# Redesigning a minibinder against a DUF488 domain-containing protein

The target is a bacterial DUF488 domain-containing protein.

Target sequence: MSRQKTKIELARAYDASAPAGQYRVLIDRIWPRGVKKEELKIDVWKKDLAPSTELRKWFNHDSERWDEFRKRYFEELDGRENEVAELLEASGGKVILLLYGAKDEQHNQAVALKQWIEQNTTSRRNA

Starting binder sequence: GEFMTEEEAFEYFMRRLEEALEDMDFDDDDDEFDDFFEEVDEFLEANGLDTEEYQIYFNEKFDEYKERKRRRKLRRRYRYRYQ

Folding the sequences together gives this model.
Amino acid sequence: MSRQKTKIELARAYDASAPAGQYRVLIDRIWPRGVKKEELKIDVWKKDLAPSTELRKWFNHDSERWDEFRKRYFEELDGRENEVAELLEASGGKVILLLYGAKDEQHNQAVALKQWIEQNTTSRRNA
Amino acid sequence: GEFMTEEEAFEYFMRRLEEALEDMDFDDDDDEFDDFFEEVDEFLEANGLDTEEYQIYFNEKFDEYKERKRRRKLRRRYRYRYQ
């Protein structure tokens, strides 16, 4: 069947506008501090796809640990393939907007999750 | 001994959280709140409670709490200057 590519965009929860038509997914274990529910307007909160508490605390926003964080987080996501597949199906073909709270826009779990999804959907083509 | 019902455990823990929030000195760069609240979340999940509803509830109170602390700091500085 066709390999429809789900488009994934990222936004900080604190900067997110409410654009129409996106499937809005929060991937932090903790709700963004000071953000009201009606401001964030998520479609789903996927705490089970957030990094484990231990990994988050170890990473502690340290960009020097980014490569190792990404490797460990990919290992956690490899154990949650069904949950990711369910998320992709629930999006209904909409652009998925991954919402995150981290200040570092380049070294956070949303960046890593997007990369994991793109790598795993591409490799499934060759089954 | 007395068993805590799920509701009693939740009320006890939420009171403890509110007390901790009053005692903590949150600034924008402090991750201590997130670490504490993740422990709260794990405890509630272990007891079968819906942590998402309660996180949103406390997050909405978080703005009220920060504003209260900001006003206290401002009043305290004003008093010291004019005492």

Every structure here is predicted, and every binding outcome is computed from those structures rather than measured.

## 1. Q55V and F62E

With Q55V and F62E in place, the binder is predicted to underperform the starting design, which remains the reference. Binder Gln55 hydrogen-bonds to the backbone of target Arg29 and Trp31, which valine's side chain cannot do. Binder Phe62 rests against target Arg33, and glutamate trades that aromatic face for a charge. The variant has no reliable pose, and either replacement could be responsible.

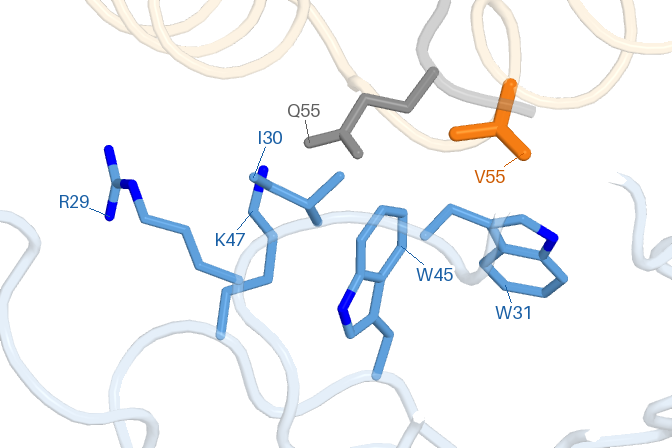
Q55V near target Arg29, Ile30, Trp31 and Trp45, with the old side chain gray, the new one orange and target residues blue. In every panel, a dashed line is a polar contact in that particular model; the discussion ignores those that don't recur across predictions.

## 2. F33W, Q55Y, N59S and D63Y

What F33W, Q55Y, N59S and D63Y produce is weaker predicted binding. In the reference, binder Phe33 lies against target Arg33, Asn59 bonds to the backbone of target Gly34 and Val35, and Asp63 grazes Gly34. Tyrosine at 55 again removes the amide that engages the target backbone. That is a plausible cost, but the variant's placement is too uncertain to confirm it.

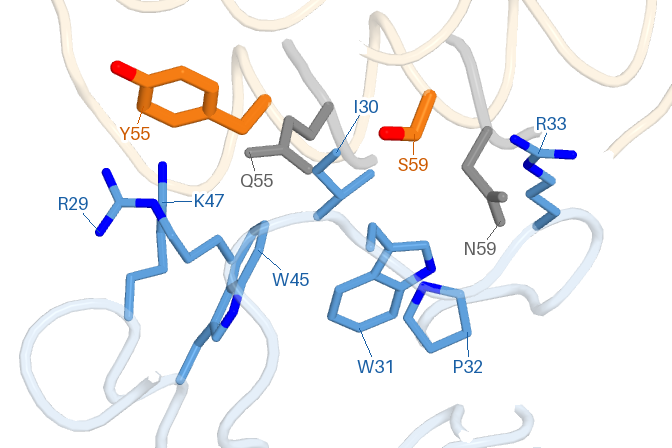
Q55Y and N59S near target Arg29, Trp31, Arg33 and Trp45.

## 3. D29S, D35P, D41H and Q55F

One would expect the variant with D29S, D35P, D41H and Q55F to bind far more weakly than the reference. Three binder aspartates give up salt bridges: Asp29 to target Lys103, Asp35 to Arg56, and Asp41 to Arg29 and Lys47. Proline may also distort the second helix, and phenylalanine cannot reproduce Gln55's hydrogen bonds. No dependable pose emerges.

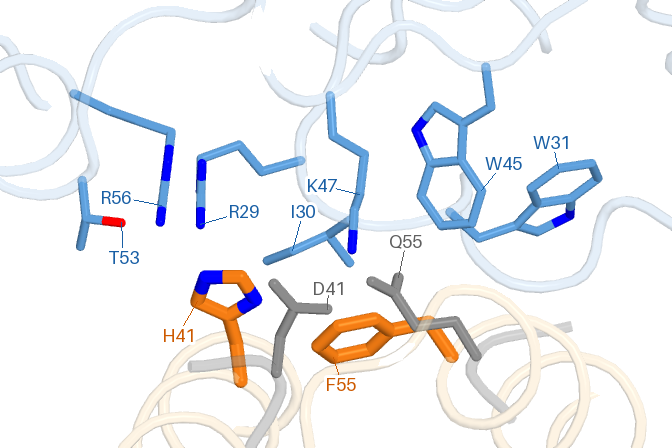
Q55F and D41H near target Arg29, Trp31, Trp45 and Lys47.

## 4. D27Q, D41W, I56D and N59E

With D27Q, D41W, I56D and N59E installed, the binder is predicted to prove far inferior. Binder Asp27, in a loop, has no lasting target contact to lose. However, tryptophan cannot keep Asp41's salt bridges, and the other replacements put charges where binder Ile56 and Asn59 lie against target Trp31. Charge beside that ring may be costly, although the complex is too poorly defined to tell.

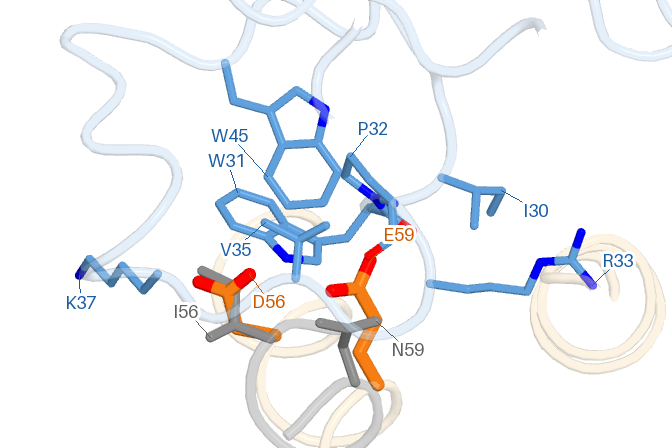
N59E and I56D near target Trp31, Arg33 and Lys37, with the variant laid onto the earlier design's pose.

## 5. D35T, E38R, E39R and E60Q

Once D35T, E38R, E39R and E60Q are made, the binder is expected to grip the target far more loosely. Asp35, Glu38 and Glu39 on its second helix pair with target Arg56 and Lys57. Turning this acidic patch positive probably replaces attraction with repulsion. Binder Glu60 sits near the target's own Glu38, but any relief from neutralizing it cannot be seen, since the variant finds no convincing position.

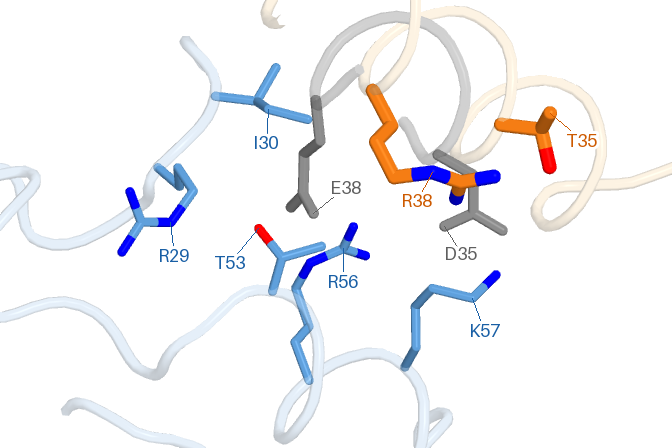
E38R and D35T near target Thr53, Arg56 and Lys57.

## 6. F33Y and F37M

With F33Y and F37M in place, the binder appears in the prediction to match the reference. Binder Tyr33 keeps an aromatic face against target Arg33, and Met37 keeps a hydrophobic contact with target Ile30, so the chemistry is largely conserved. Nearby, binder Asn59 shifts a backbone hydrogen bond from target Gly34 to Trp31. The reference stays as it is.

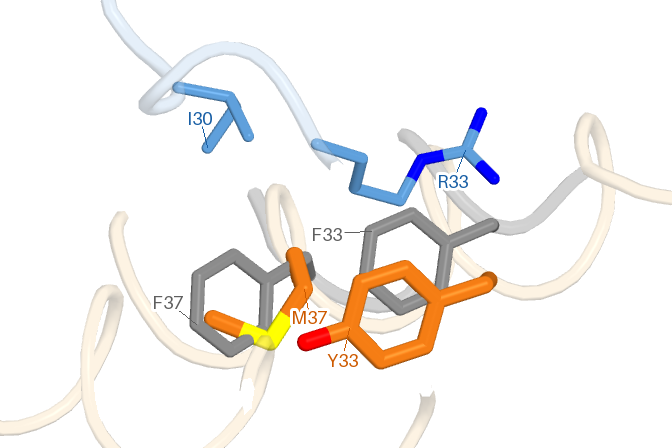
F37M and F33Y near target Ile30 and Arg33.

## 7. Q55Y and I56W

Together, Q55Y and I56W produce weaker modelled binding. These neighbors on the binder's third helix meet target Trp31, Gln55 through its backbone and Ile56 by nestling against it and Lys37. Two large rings may crowd the site while sacrificing the glutamine's hydrogen bonds. Without a trustworthy pose, those costs cannot be separated.

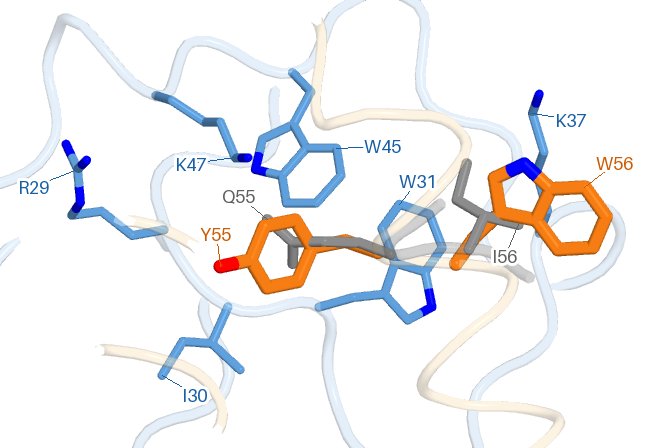
Q55Y and I56W near target Trp31, Lys37 and Trp45.

## 8. F37Y

One would expect the F37Y variant to bind more weakly than the reference. Binder Phe37 lies against target Ile30, and adding just a hydroxyl leaves the complex without a reliable pose. Because methionine is tolerated here in design 6, a reasonable inference is that this spot needs a nonpolar side chain and has no place for a polar tip.

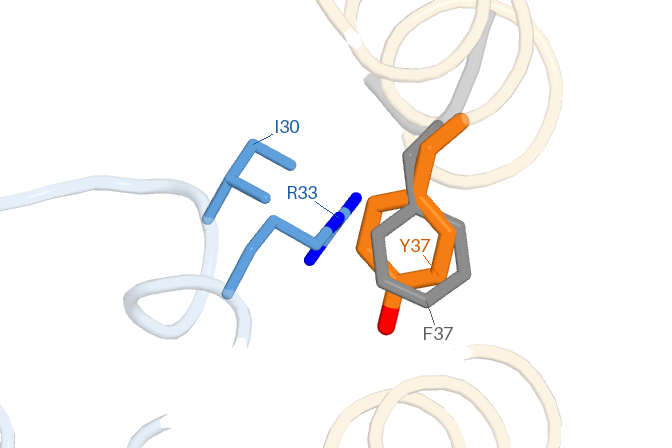
F37Y near target Ile30 and Arg33.

## 9. D29Q and D30E

With D29Q and D30E installed, the binder is predicted to prove about equivalent, and the reference is kept. Binder Gln29 loses the salt bridge to target Lys103, while Glu30 only brushes target Arg33, where Asp30 made a backbone hydrogen bond. These contacts at the start of the second helix seem dispensable.

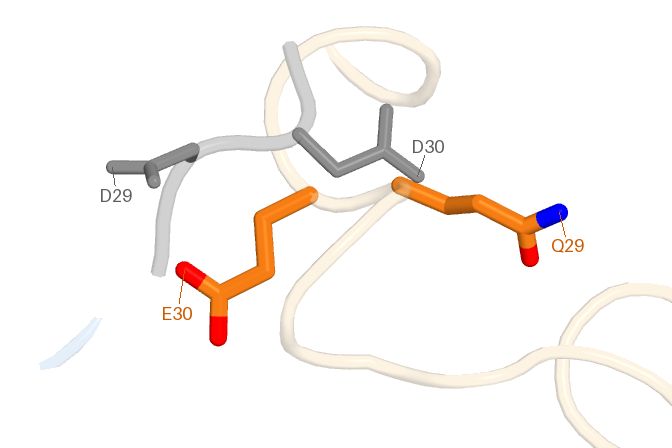
D30E and D29Q, with the old binder laid onto the new pose and no target residue close enough to draw.

## 10. E38K and E52Y

Once E38K and E52Y are made, the binder is expected to hold the target far more loosely. Binder Glu38 forms a salt bridge with target Arg56 and a hydrogen bond with Thr53, while Glu52 leans on target Trp45 and Lys47. The variant cannot be placed with confidence. As in design 5, positive charge facing Arg56 is a likely culprit, though the bulky tyrosine may contribute.

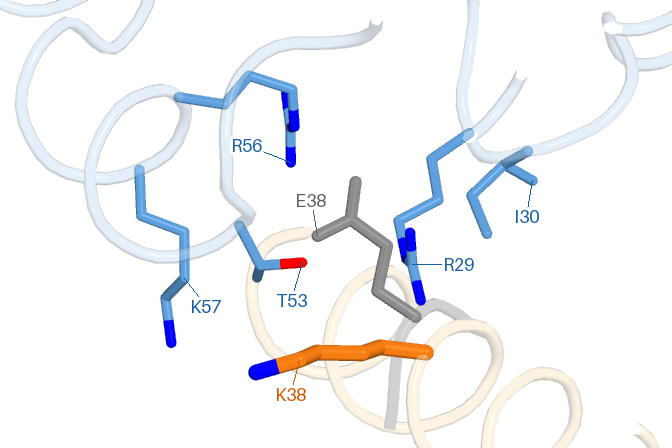
E38K near target Thr53, Arg56 and Lys57.

## 11. I56Y

With I56Y in place, the binder is modelled as roughly matching the reference, which is retained. Binder Tyr56 preserves the contacts with target Trp31 and Lys37 and also reaches Trp45, while binder Phe33 loses contact with target Arg33. There is evidently room for a ring at 56, which shifts suspicion in design 7 toward Q55Y, although tryptophan is larger still.

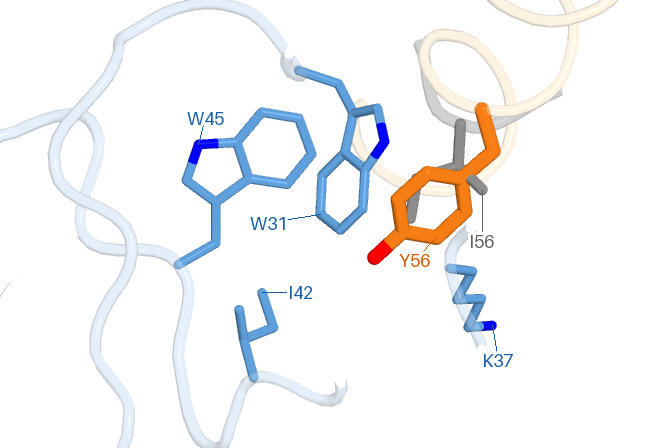
I56Y near target Trp31, Lys37 and Trp45.

## 12. D35W, T51Y, Q55V and N59Q

What D35W, T51Y, Q55V and N59Q produce is far weaker predicted binding. The binder gives up the side chains linking Asp35 to target Arg56, Thr51 to Lys47, and Gln55 to the target backbone. Glutamine at 59 keeps an amide but extends its reach. Accumulated polar losses probably matter, but no credible pose is available to apportion them.

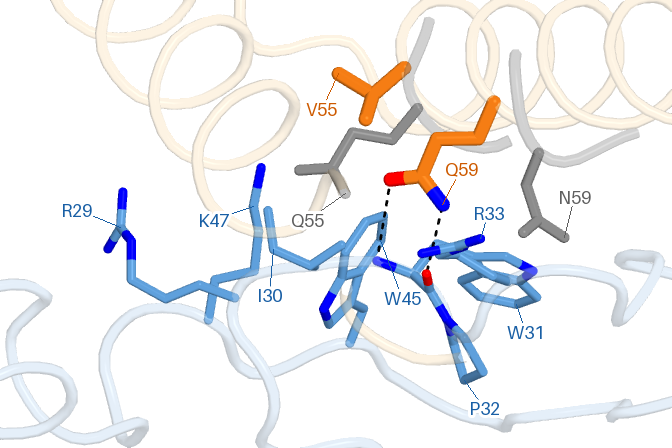
N59Q and Q55V near target Arg29, Trp31, Arg33 and Trp45.

## 13. F33Y, F37M, E52Q and N59S

One would expect the variant with F33Y, F37M, E52Q and N59S to bind more tightly, and it becomes the reference. Binder Tyr33 now hydrogen-bonds to the backbone of target Trp31 and touches Ile30 as well as Arg33. Met37 stays against Ile30, and Gln52 keeps target Trp45 while releasing Lys47. Ser59 gives up asparagine's backbone bonds and only skims the target loop from Trp31 to Gly34. Target Arg33 gains a salt bridge with binder Asp63 and loses one with Asp34.

Since F33Y and F37M are neutral in design 6, the gain appears to need E52Q, N59S or both. Perhaps the smaller serine lets the loop settle against Tyr33. N59S also appears in design 2, so its effect cannot be judged apart from its companions.

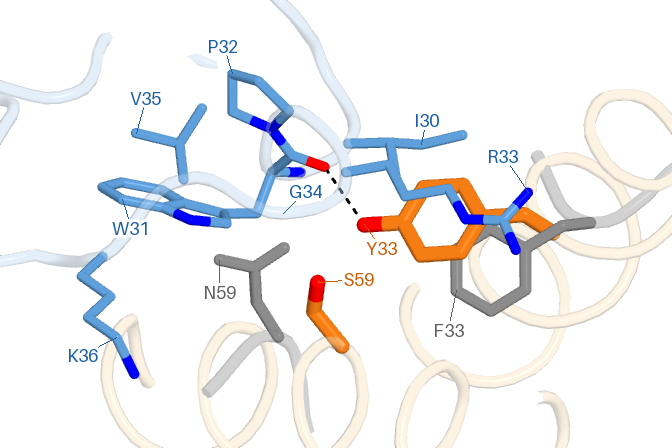
N59S and F33Y near target Ile30, Trp31, Arg33 and Gly34.

## 14. D34H, D35S, M37R and Q52Y

With D34H, D35S, M37R and Q52Y installed, the binder is predicted to prove far inferior to the new reference. There, binder Asp34 and Asp35 pair with target Arg56 and Lys57, respectively. Both acids disappear, arginine brings a charge to the nonpolar contact with target Ile30, and tyrosine adds bulk beside target Trp45. Any of these could explain why the pose becomes unreliable.

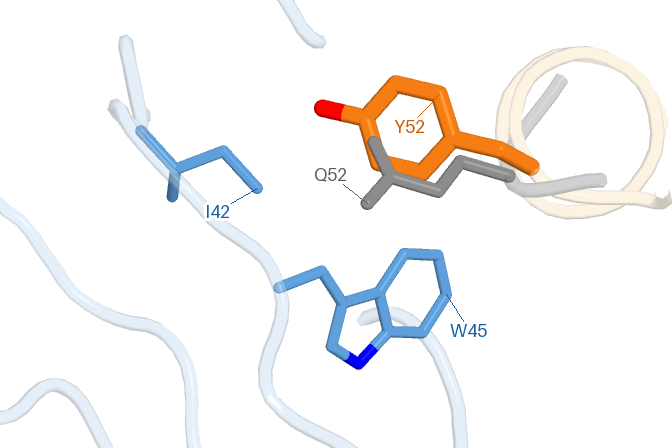
Q52Y near target Ile42 and Trp45.

## 15. E32A and T51S

Once E32A and T51S are made, the binder is expected to grip the target more tightly, and both are carried forward. Binder position 32 has no consistent target contact before or after. Thr51 has none in the reference either, and Ser51 only grazes target Lys47. Its neighbor Gln52, however, gains a hydrogen bond to the backbone of target Trp45. The benefit may be indirect, through that adjustment or alanine's preference for helices.

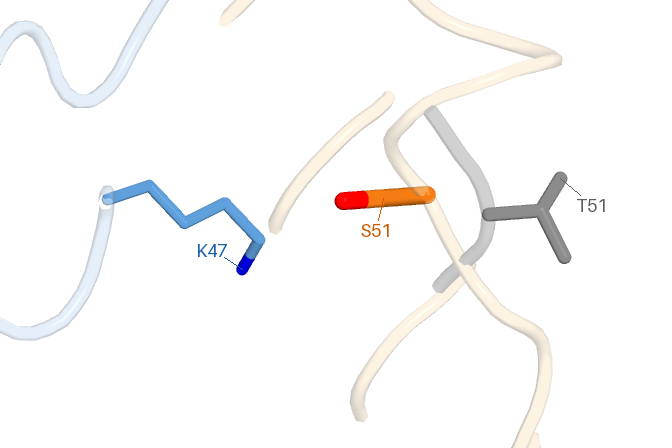
T51S near target Lys47.

## 16. D34Y and E38Y

With D34Y and E38Y in place, the binder is predicted to match the reference and is not adopted. Salt bridges to target Arg56 and Lys57 go, but both binder tyrosines lie against target Ile30, and Tyr38 also touches Thr53 and hydrogen-bonds to Arg56. Binder Asp50 gains a salt bridge with target Lys47, while Gln52 loses its backbone bond. The new contacts apparently offset the losses, so position 38 need not be acidic.

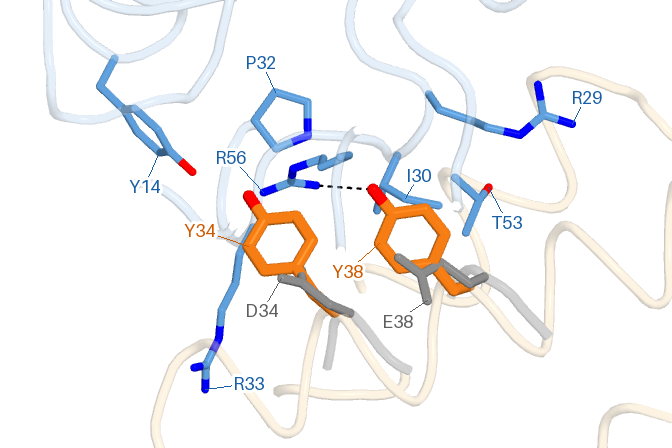
E38Y and D34Y near target Ile30, Thr53 and Arg56.

## 17. F13L

What F13L produces is tighter predicted binding, making this design the reference. Position 13 lies in the binder's first helix, and neither side chain makes lasting contact with the target. Binder Asp41 does gain close contact with target Lys47. Leucine might alter how the helices fit together, but the contacts do not really explain the gain.

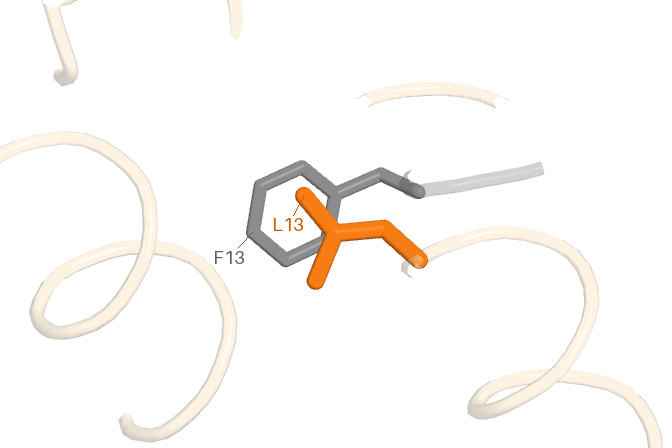
F13L, with no target residue close enough to draw.

## 18. D63E

One would expect the D63E variant to bind about as tightly as the reference, which stands. Binder Glu63 keeps the salt bridge to target Arg33, and its longer chain also lies against that arginine. Either acid seems able to make the pairing.

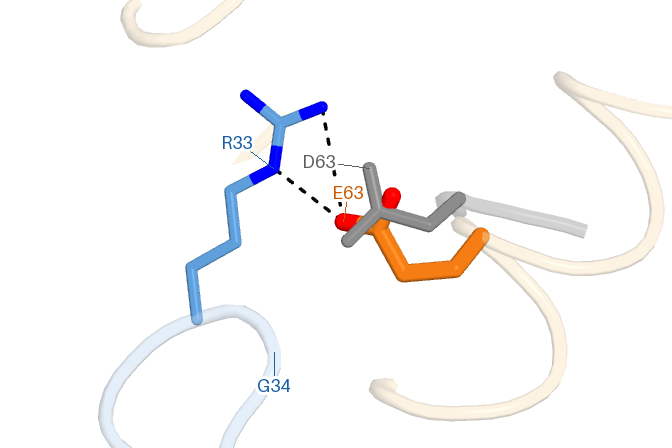
D63E near target Arg33 and Gly34.

## 19. E38D, E42A, Q55R and I56M

With E38D, E42A, Q55R and I56M installed, the binder is predicted to prove inferior. Binder Asp38 retains salt bridges to target Arg56 and Lys57, Met56 retains contact with Trp31 and Lys37, and Ala42 loses only a faint touch on Thr53. Binder Arg55, however, drops the backbone bonds to target Arg29 and Trp31 and brings positive charge close to Lys47. Binder Gln52 also loses its bond to target Trp45. Q55R is the likeliest cause, though it is not tested alone.

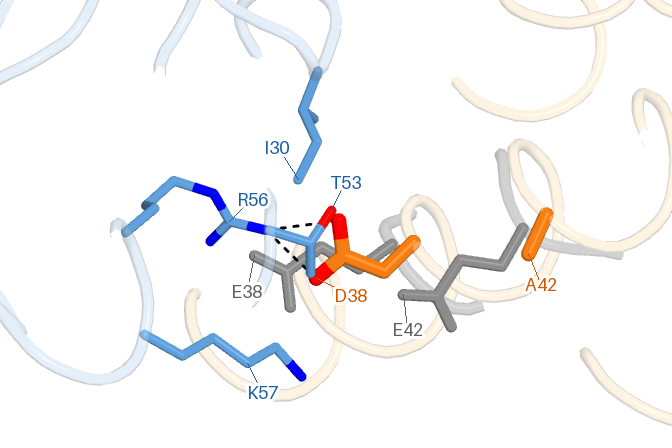
E38D and E42A near target Thr53, Arg56 and Lys57.

## The resulting binder

Design 17 is the best overall, carrying F13L, E32A, F33Y, F37M, T51S, E52Q and N59S. It is predicted to bind far better than the starting design, with a confidently modelled interface.

Final sequence: GEFMTEEEAFEYLMRRLEEALEDMDFDDDDDAYDDFMEEVDEFLEANGLDSQEYQIYFSEKFDEYKERKRRRKLRRRYRYRYQ

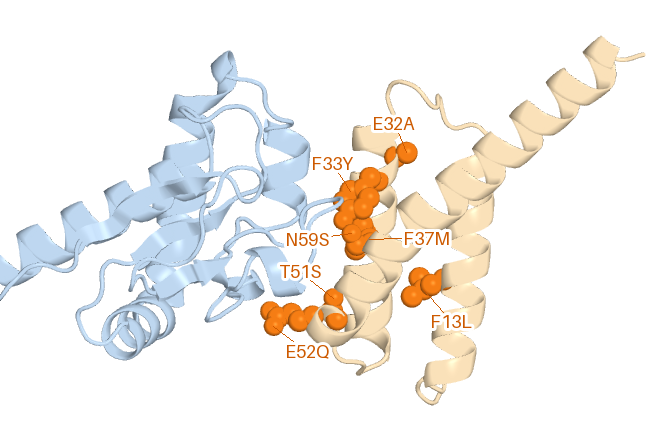
The whole final complex, with the target pale blue, the binder pale orange and the side chains that differ from the start as orange spheres.

## What this target wants

The predictions favor a binder whose second and third helices hydrogen-bond to the target backbone. Binder Gln55 engages Arg29 and Trp31, Tyr33 engages Trp31, and Gln52 engages Trp45. Every design replacing Gln55 fares worse, although always alongside other replacements. Tyr33, Gln52 and the small Ser59 are favored as a set.

Around those bonds, they favor nonpolar methionine or phenylalanine at binder position 37 against target Ile30, and isoleucine or tyrosine at 56 against target Trp31 and Lys37. They also favor acids facing the target's basic residues: binder Asp41 and Glu45 toward Lys47, either acid at 63 toward Arg33, and Glu38 toward Arg56 and Lys57, though tyrosines at 34 and 38 together serve about as well.

The predictions argue against tyrosine at binder position 37. Less firmly, because the replacements come in groups, they disfavor positive charge at 37, 38, 39 or 55, tyrosine at 52, and stripping several salt bridges without compensating contacts. Finally, they reward some replacements with little or no target contact, F13L and the E32A and T51S pair, so positions away from the main interface deserve attention too.